# Designing a nanobody against a Bifidobacterium nucleotidyltransferase family protein

Target, a nucleotidyltransferase family protein from Bifidobacterium: MKALDVISRVAMPQQIAEIARPIALQHHVNELYLFGSMARGEGHTDSDIDFIYQFDDTANPMIDEWALRDDLVSTFGREIDLVKNDTLPLNCRTDWLKCSV

Starting nanobody, numbered sequentially along the chain: QVQLQESGGGLVQAGDSLRLSCAASGRIFSIYEMGWFRQAPGKEREFVAASDSTTQYADSVKGRFTISRNNAKNTVYLQMNSLKPEDTAVYYCVADILFEIDGLGYYYSEYYWGQGTQVTVSS

Predicted starting complex, target first:
Amino acid sequence: MKALDVISRVAMPQQIAEIARPIALQHHVNELYLFGSMARGEGHTDSDIDFIYQFDDTANPMIDEWALRDDLVSTFGREIDLVKNDTLPLNCRTDWLKCSV
Amino acid sequence: QVQLQESGGGLVQAGDSLRLSCAASGRIFSIYEMGWFRQAPGKEREFVAASDSTTQYADSVKGRFTISRNNAKNTVYLQMNSLKPEDTAVYYCVADILFEIDGLGYYYSEYYWGQGTQVTVSS
């Protein structure tokens, strides 16, 4: 069974974060933030899930982005938008939920 | 708003060459990377080539395929020589596109994917 069954009810941002955290660690992500409607608690069972992420320095970005996307889509069963952080200070935004360790 | 458009696919014979092109259009500040993935029927999508600060190739295509870019046209090319039936796949263009956040001096990027172009290599 996919994680979609776990979040098929009203998706809570913290539940999304707990599910996403180990996946991000698997793919050389050292920072991951949930944003958009899911971070604000406004998501539906068919809402996209929006993440902002940063790779550590061991990643191969193009390959690792594909693998990360594939795992997230498989896990949540819905469209995943991935935005890679280059210079944005992620920890200064209060409307984003930190998911990574 | 950003679109990637592939072209150059088709049906060829084993040993032939093809050149794929992919142009990015829309509101774009800059493009970090462009590259190619492919997906054969019944198989997982796989990496083919990337044109970033270091050019990279999948082992299965190294020596036969060459990636290049025209940065002025936001276009990436894949020259495919000595084609084999095993190269039959839908080829997808991918780009890591940089956006500026208005008025803040910060940037982020996002990967965009094309719709794909079919390459069929008959024996």

All the structures and effects described here are computational predictions, and none has been measured.

## 1. Y108->R

The swap modeled here is Y108->R, in the nanobody's CDR3 loop, and it appears to impair binding. An aromatic ring gives way to a flexible, positively charged side chain. Neither version settles into a reliable position on the target, so there are no contacts to explain the difference. The starting sequence remains the running best.

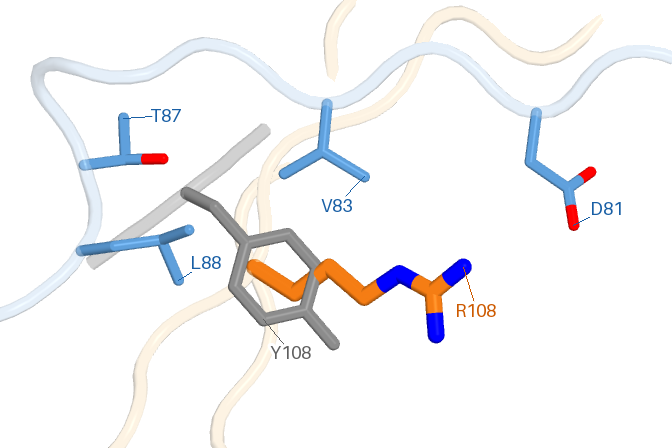
Y108->R near target D81, V83, T87 and L88, with the old binder laid onto the new pose, the old side chain in gray, the new one in orange and target residues in blue. The close-ups each come from a single predicted structure, whose polar contacts are dashed; a bond that most other predictions lack is treated as absent in the text.

## 2. S109->N

S109->N, one step along CDR3, seems to diminish predicted affinity. Asparagine is polar like serine but needs more room. The binding mode is uncertain both before and after, which leaves the cause unclear. Serine stays.

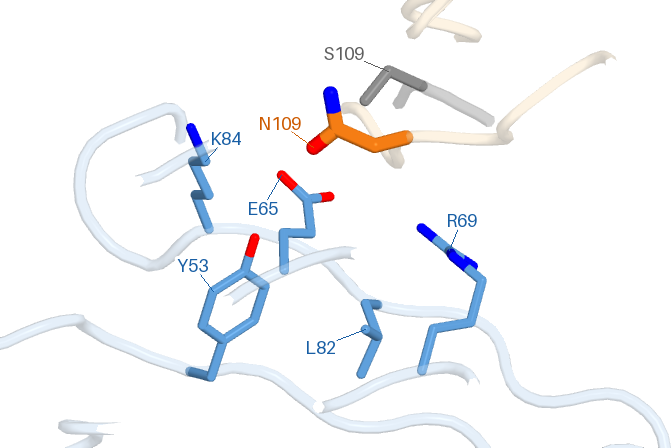
S109->N near target E65, L82 and K84, with the old binder laid onto the new pose.

## 3. I101->F

As a result of I101->F, predicted affinity increases sharply. The nanobody now has a well-defined place on the target, and the new CDR3 phenylalanine rests against target L88.

A broad, flat ring can cover a leucine in a way that a compact, branched isoleucine may not. That could be part of the gain, though such a large effect may also involve the shape of the whole loop. This design becomes the running best.

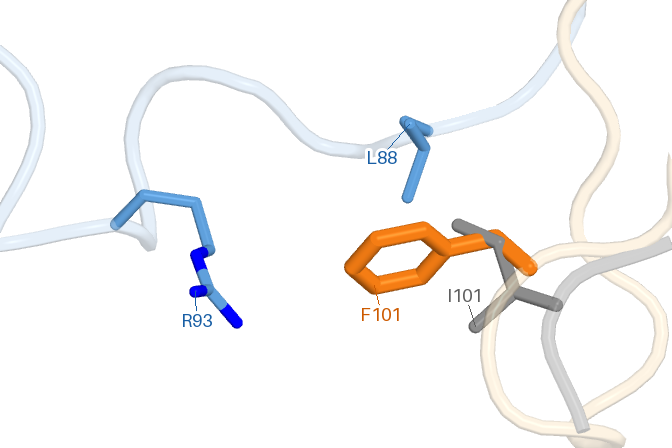
I101->F with target L88 and R93.

## 4. E110->F

This design models E110->F, which appears to impair binding severely. In the running best, this CDR3 glutamate sits close to target D81, putting negative charge beside negative charge. Phenylalanine removes that repulsion, yet the complex loses its defined arrangement. A rigid, greasy ring may be a poor neighbor for an aspartate, so the swap is dropped.

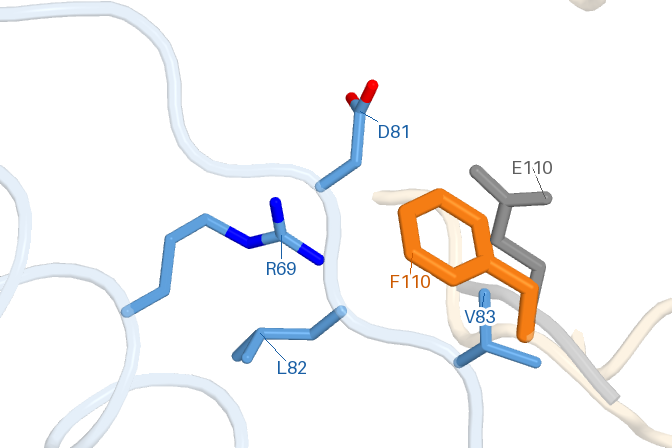
E110->F with target R69, D81, L82 and V83.

## 5. Y111->K

Y111->K seems to cut predicted affinity steeply. The CDR3 tyrosine hydrogen-bonds to the backbone of target M62 and lies against target M62, E65 and K84, linking a helix to a strand.

With lysine, no dependable binding mode emerges. Its charge might suit target E65, but it also comes near target K84, and a thin chain probably cannot fill the ring's space. Tyrosine stays.

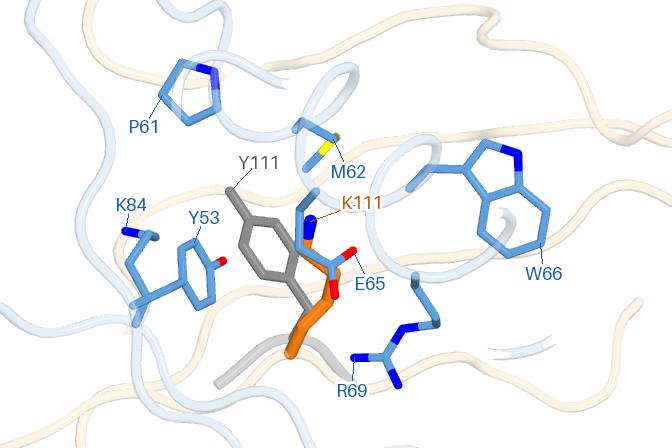
Y111->K near target M62, E65 and K84, with the variant laid onto the earlier design's pose.

## 6. E33->L

With E33->L, computed affinity falls a long way. This CDR1 glutamate touches target M62, and leucine would ordinarily be a natural partner for methionine. Instead, the nanobody's placement becomes uncertain. The contact alone does not explain this, though glutamate's shape or charge may matter to the surrounding loops. The running best keeps E33.

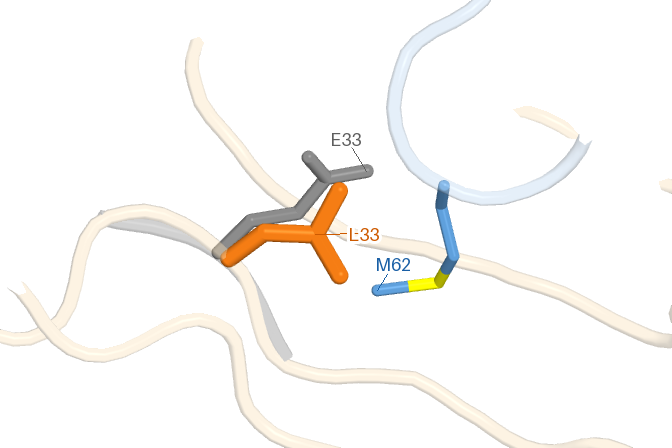
E33->L beside target M62, with the variant laid onto the earlier design's pose.

## 7. L98->I

Here the modeled swap is L98->I, and it appears to weaken binding greatly. The CDR3 leucine only grazes target D86, yet its isomer leaves the complex without a reliable structure. So faint a contact cannot account for the loss. Isoleucine branches closer to the backbone, which might disturb the loop's conformation. Leucine is retained.

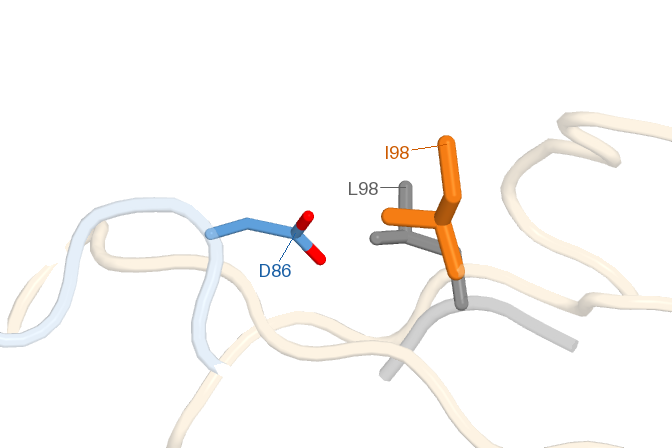
L98->I with target D86.

## 8. Q56->Y

Q56->Y seems to diminish modeled affinity drastically. The glutamine, in CDR2, hydrogen-bonds to N60 in a target loop. Tyrosine can form hydrogen bonds too, but its hydroxyl sits farther out on a rigid ring. The variant finds no convincing fit, perhaps because this spot needs a slimmer, more adaptable polar group. Glutamine stays.

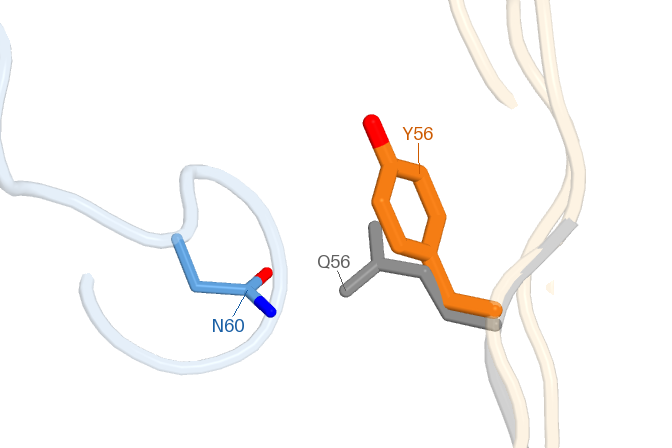
Q56->Y with target N60.

## 9. Y106->I

As a result of Y106->I, predicted affinity drops heavily. The CDR3 tyrosine spreads across target T87, L88 and P89, and aromatic rings often pair well with proline. Isoleucine is hydrophobic but shorter, and it probably cannot span that stretch. The docking becomes unreliable, and the swap is discarded.

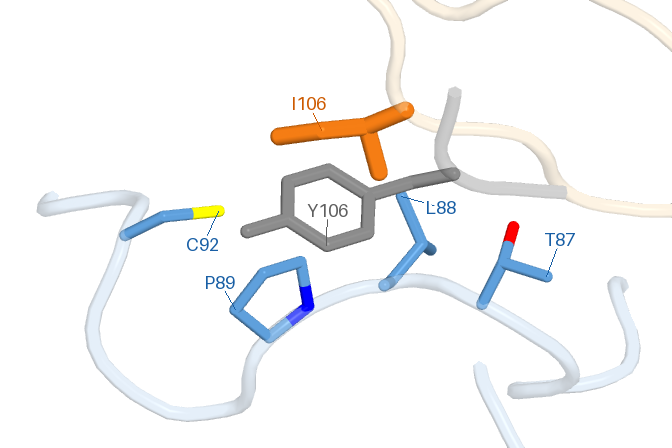
Y106->I with target T87, L88, P89 and C92.

## 10. E33->R

What is modeled next is E33->R, which appears to be very damaging to binding. The CDR1 side chain that touched target M62 becomes longer and reverses its charge, and no clear binding mode survives. Since leucine also fares badly, the position seems to favor glutamate's particular size or negative charge, though the contacts do not show which. E33 stays.

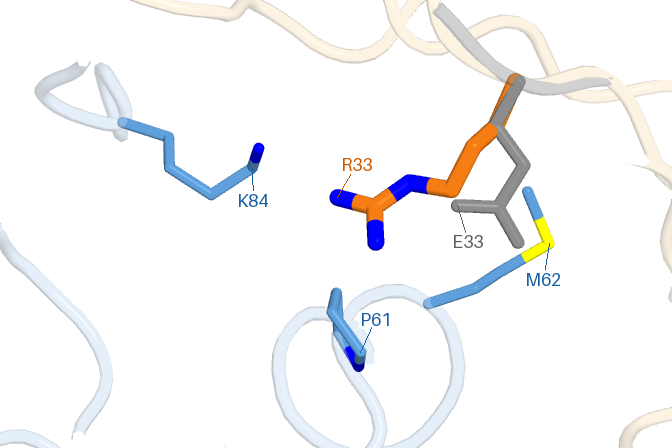
E33->R near target P61, M62 and K84, with the variant laid onto the earlier design's pose.

## 11. G105->D

G105->D seems to lower predicted affinity by a wide margin. The glycine just brushes target T87, and with aspartate the nanobody has no settled position. Glycine permits backbone angles that other residues resist, so the cost may lie in how CDR3 bends. The running best is unchanged.

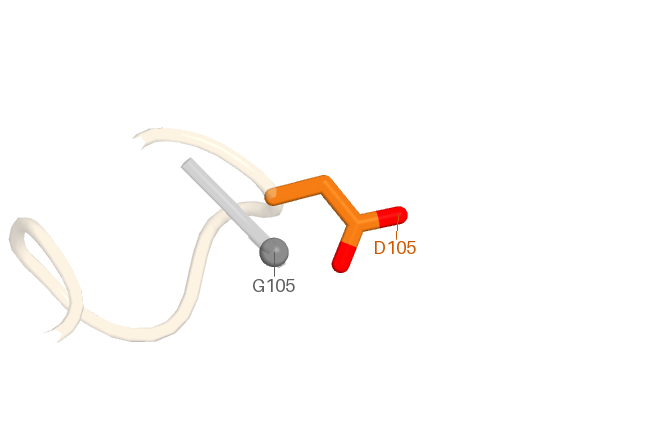
G105->D, with no target residue close enough to be drawn.

## 12. Y32->F

Following Y32->F, computed affinity decreases sharply. The CDR1 tyrosine hydrogen-bonds to target D86, and phenylalanine keeps the ring while deleting the hydroxyl. The complex is no longer well defined, which suggests that the hydroxyl's bond to the aspartate helps hold this arrangement together. Tyrosine is kept.

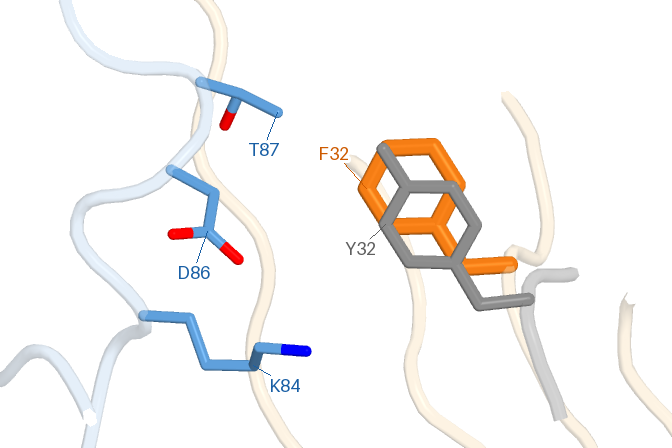
Y32->F with target K84, D86 and T87.

## 13. Y111->N

The swap modeled in this design is Y111->N, and it appears to impair binding badly. Asparagine can hydrogen-bond, but it is probably too short to reach the backbone of target M62 as tyrosine does. It also offers much less surface to target M62, E65 and K84. The binding mode dissolves into uncertainty, and Y111 stays.

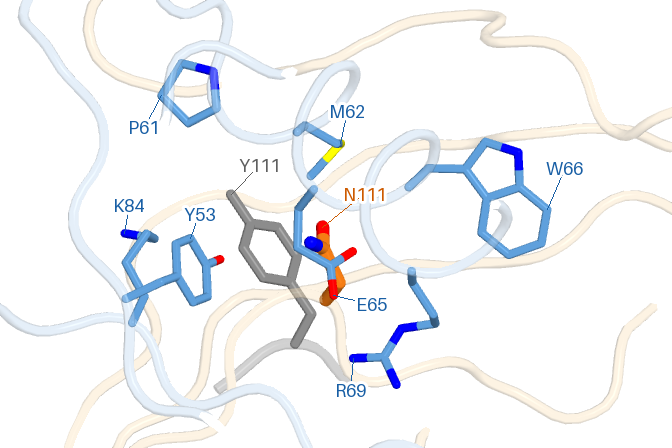
Y111->N near target M62, E65 and K84, with the variant laid onto the earlier design's pose.

## 14. Y106->R

Y106->R seems to diminish predicted affinity, though less than isoleucine does at the same position. The nanobody stays docked, with arginine still against target P89 but no longer against target T87 or L88.

The effects spread to target D86. Nanobody Y107 loses its backbone hydrogen bond and its packing there, while nanobody Y32 trades its hydrogen bond for simple contact. Arginine's length and flat tip may imitate part of a tyrosine, but apparently not enough to keep the neighbors aligned. The running best keeps Y106.

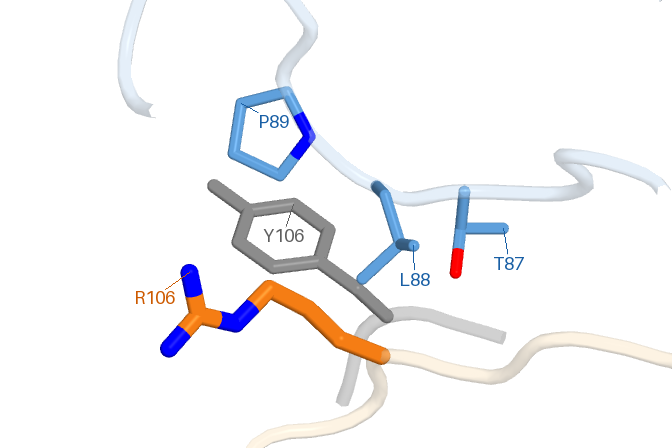
Y106->R with target T87, L88 and P89.

## 15. Y108->V

As a result of Y108->V, modeled affinity falls steeply. This CDR3 tyrosine leans on V83 in a target strand, and the much smaller valine gives no trustworthy complex. It probably leaves a gap where the ring was. Arginine also loses ground here in the starting sequence, consistent with a preference for an aromatic side chain. Tyrosine stays.

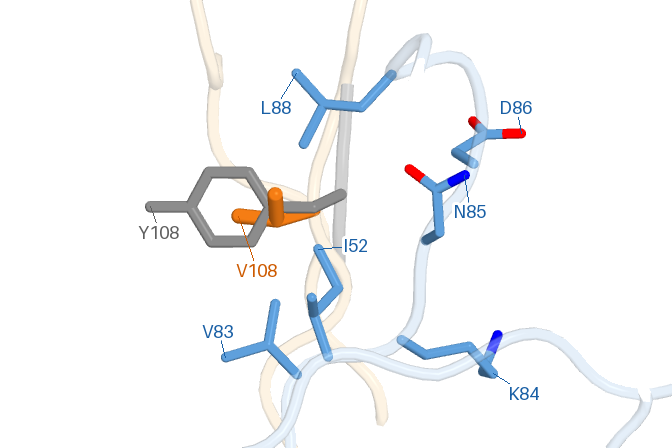
Y108->V near target V83, N85 and L88, with the variant laid onto the earlier design's pose.

## 16. Y111->T

This design models Y111->T, which appears to weaken binding severely. Threonine keeps a hydroxyl, but holds it close to the nanobody's own backbone, and again no clear docking results. Lysine, asparagine and threonine all lack tyrosine's combination of a ring to lie against target M62, E65 and K84 and a distant hydroxyl to reach the target backbone. That combination is probably what matters, and Y111 is retained.

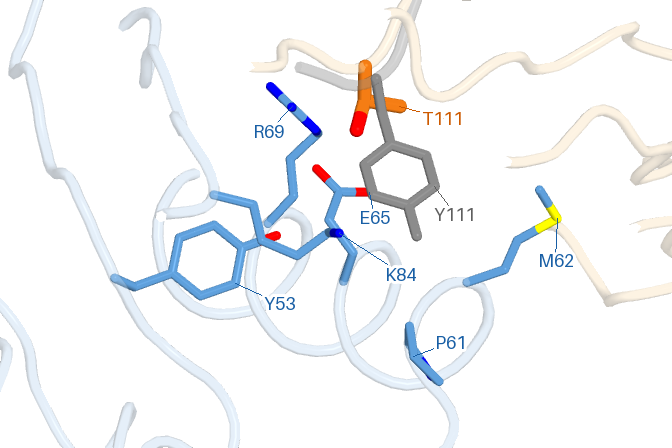
Y111->T near target M62, E65 and K84, with the variant laid onto the earlier design's pose.

## 17. Y107->M

Y107->M seems to enhance predicted affinity. Both residues use their backbone to hydrogen-bond with the backbones of target D86 and T87, with further bonding to T87, and both nestle against D86.

These unchanged contacts do not explain the gain. Because the hydrogen bonds come from the main chain, the ring may be dispensable, and a flexible methionine may simply fit more easily. M107 joins F101 in the running best.

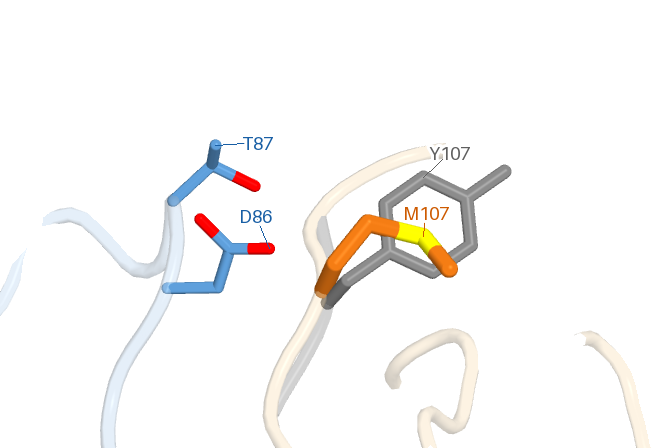
Y107->M with target D86 and T87.

## 18. E110->R

As a result of E110->R, predicted affinity increases. In the running best, the glutamate rests on target V83, while arginine forms a salt bridge with target D81. Together with the phenylalanine result, this suggests that the acidic neighbor rewards an opposite charge, and that merely removing the negative one is not enough.

CDR3 also redistributes its contacts. Nanobody F99 now meets target V83, and nanobody Y108 meets target N85. Meanwhile, nanobody F101 and Y106 let go of target L88, and Y106 also leaves target P89. The trade is favorable overall, and R110 is carried forward.

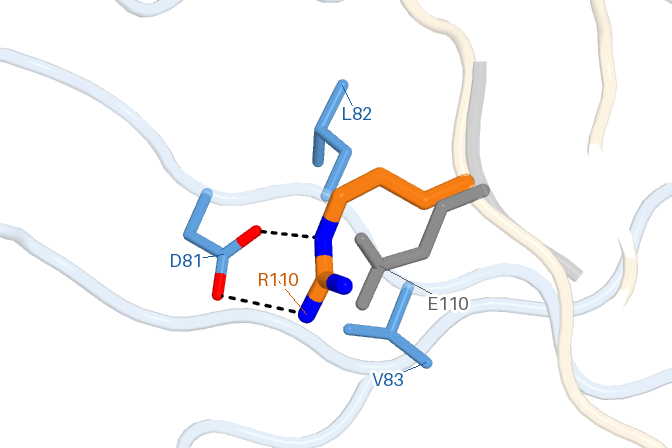
E110->R with target D81, L82 and V83.

## 19. G105->D

G105->D, now modeled alongside M107 and R110, appears to impair binding. The glycine has no consistent contact with the target, and aspartate only skims target T87.

This time the complex stays defined but shifts. Nanobody Y32 regains its hydrogen bond to target D86, and nanobody F101 and Y106 return to target L88. However, nanobody F99 leaves target V83, and nanobody Y108 leaves target N85. Aspartate is unfavorable in both backgrounds, which fits a role for glycine in shaping the loop. G105 stays.

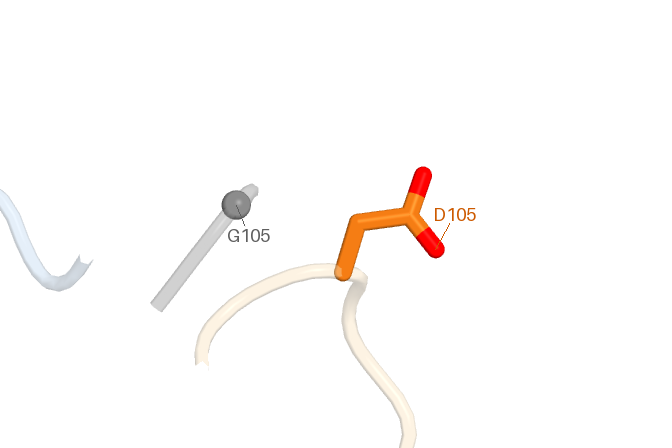
G105->D, with no target residue near enough to be shown.

## The best design

The overall best carries I101->F/Y107->M/E110->R, all in CDR3. It is predicted to bind far better than the starting nanobody, and its modeled interface is well defined.

Final sequence: QVQLQESGGGLVQAGDSLRLSCAASGRIFSIYEMGWFRQAPGKEREFVAASDSTTQYADSVKGRFTISRNNAKNTVYLQMNSLKPEDTAVYYCVADILFEFDGLGYMYSRYYWGQGTQVTVSS

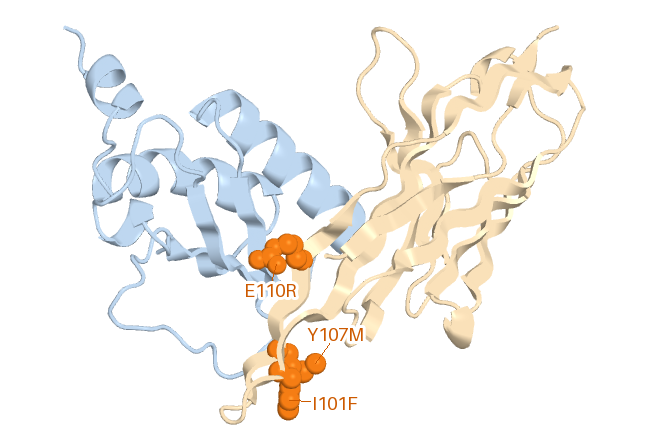
The whole final complex, with the target in pale blue, the binder in pale orange and the side chains that differ from the start as orange spheres.

## What this target wants from a binder

The predictions favor a CDR3 that runs along the target's strand and loop from D81 to T87. Nanobody S109 pairs its backbone with target K84, and M107 does so with target D86. Complementary charges accompany this pairing: nanobody R110 bridges to target D81, and nanobody D96 to target K84.

Aromatic side chains are favored around that stretch. Nanobody Y108 covers target V83, N85 and W96, with F99 also on V83. Nanobody Y106 lies against target T87 and N91 and hydrogen-bonds to the latter. Nanobody Y111 supplies both a ring and a hydrogen bond where target M62, E65 and K84 meet.

The target's helix offers a largely hydrophobic patch. Its M62 is surrounded by nanobody E33, F37, A50 and V94, its I63 meets F47, and its W66 meets F37, R45 and W113. Nearby, target N60 takes a hydrogen bond from nanobody Q56. Nanobody E44 still sits close to the like-charged target D70, and no design tests a change there.

The predictions disfavor replacing the nanobody's rings at 106, 108 and 111 with the non-aromatic residues tried, or putting a ring at 56 or 110. They favor keeping E33, and keeping Y32, L98, F101 and G105 too. That last group makes no steady contact in the final complex, but each proves influential along the way, so a residue that looks idle is not necessarily free to change.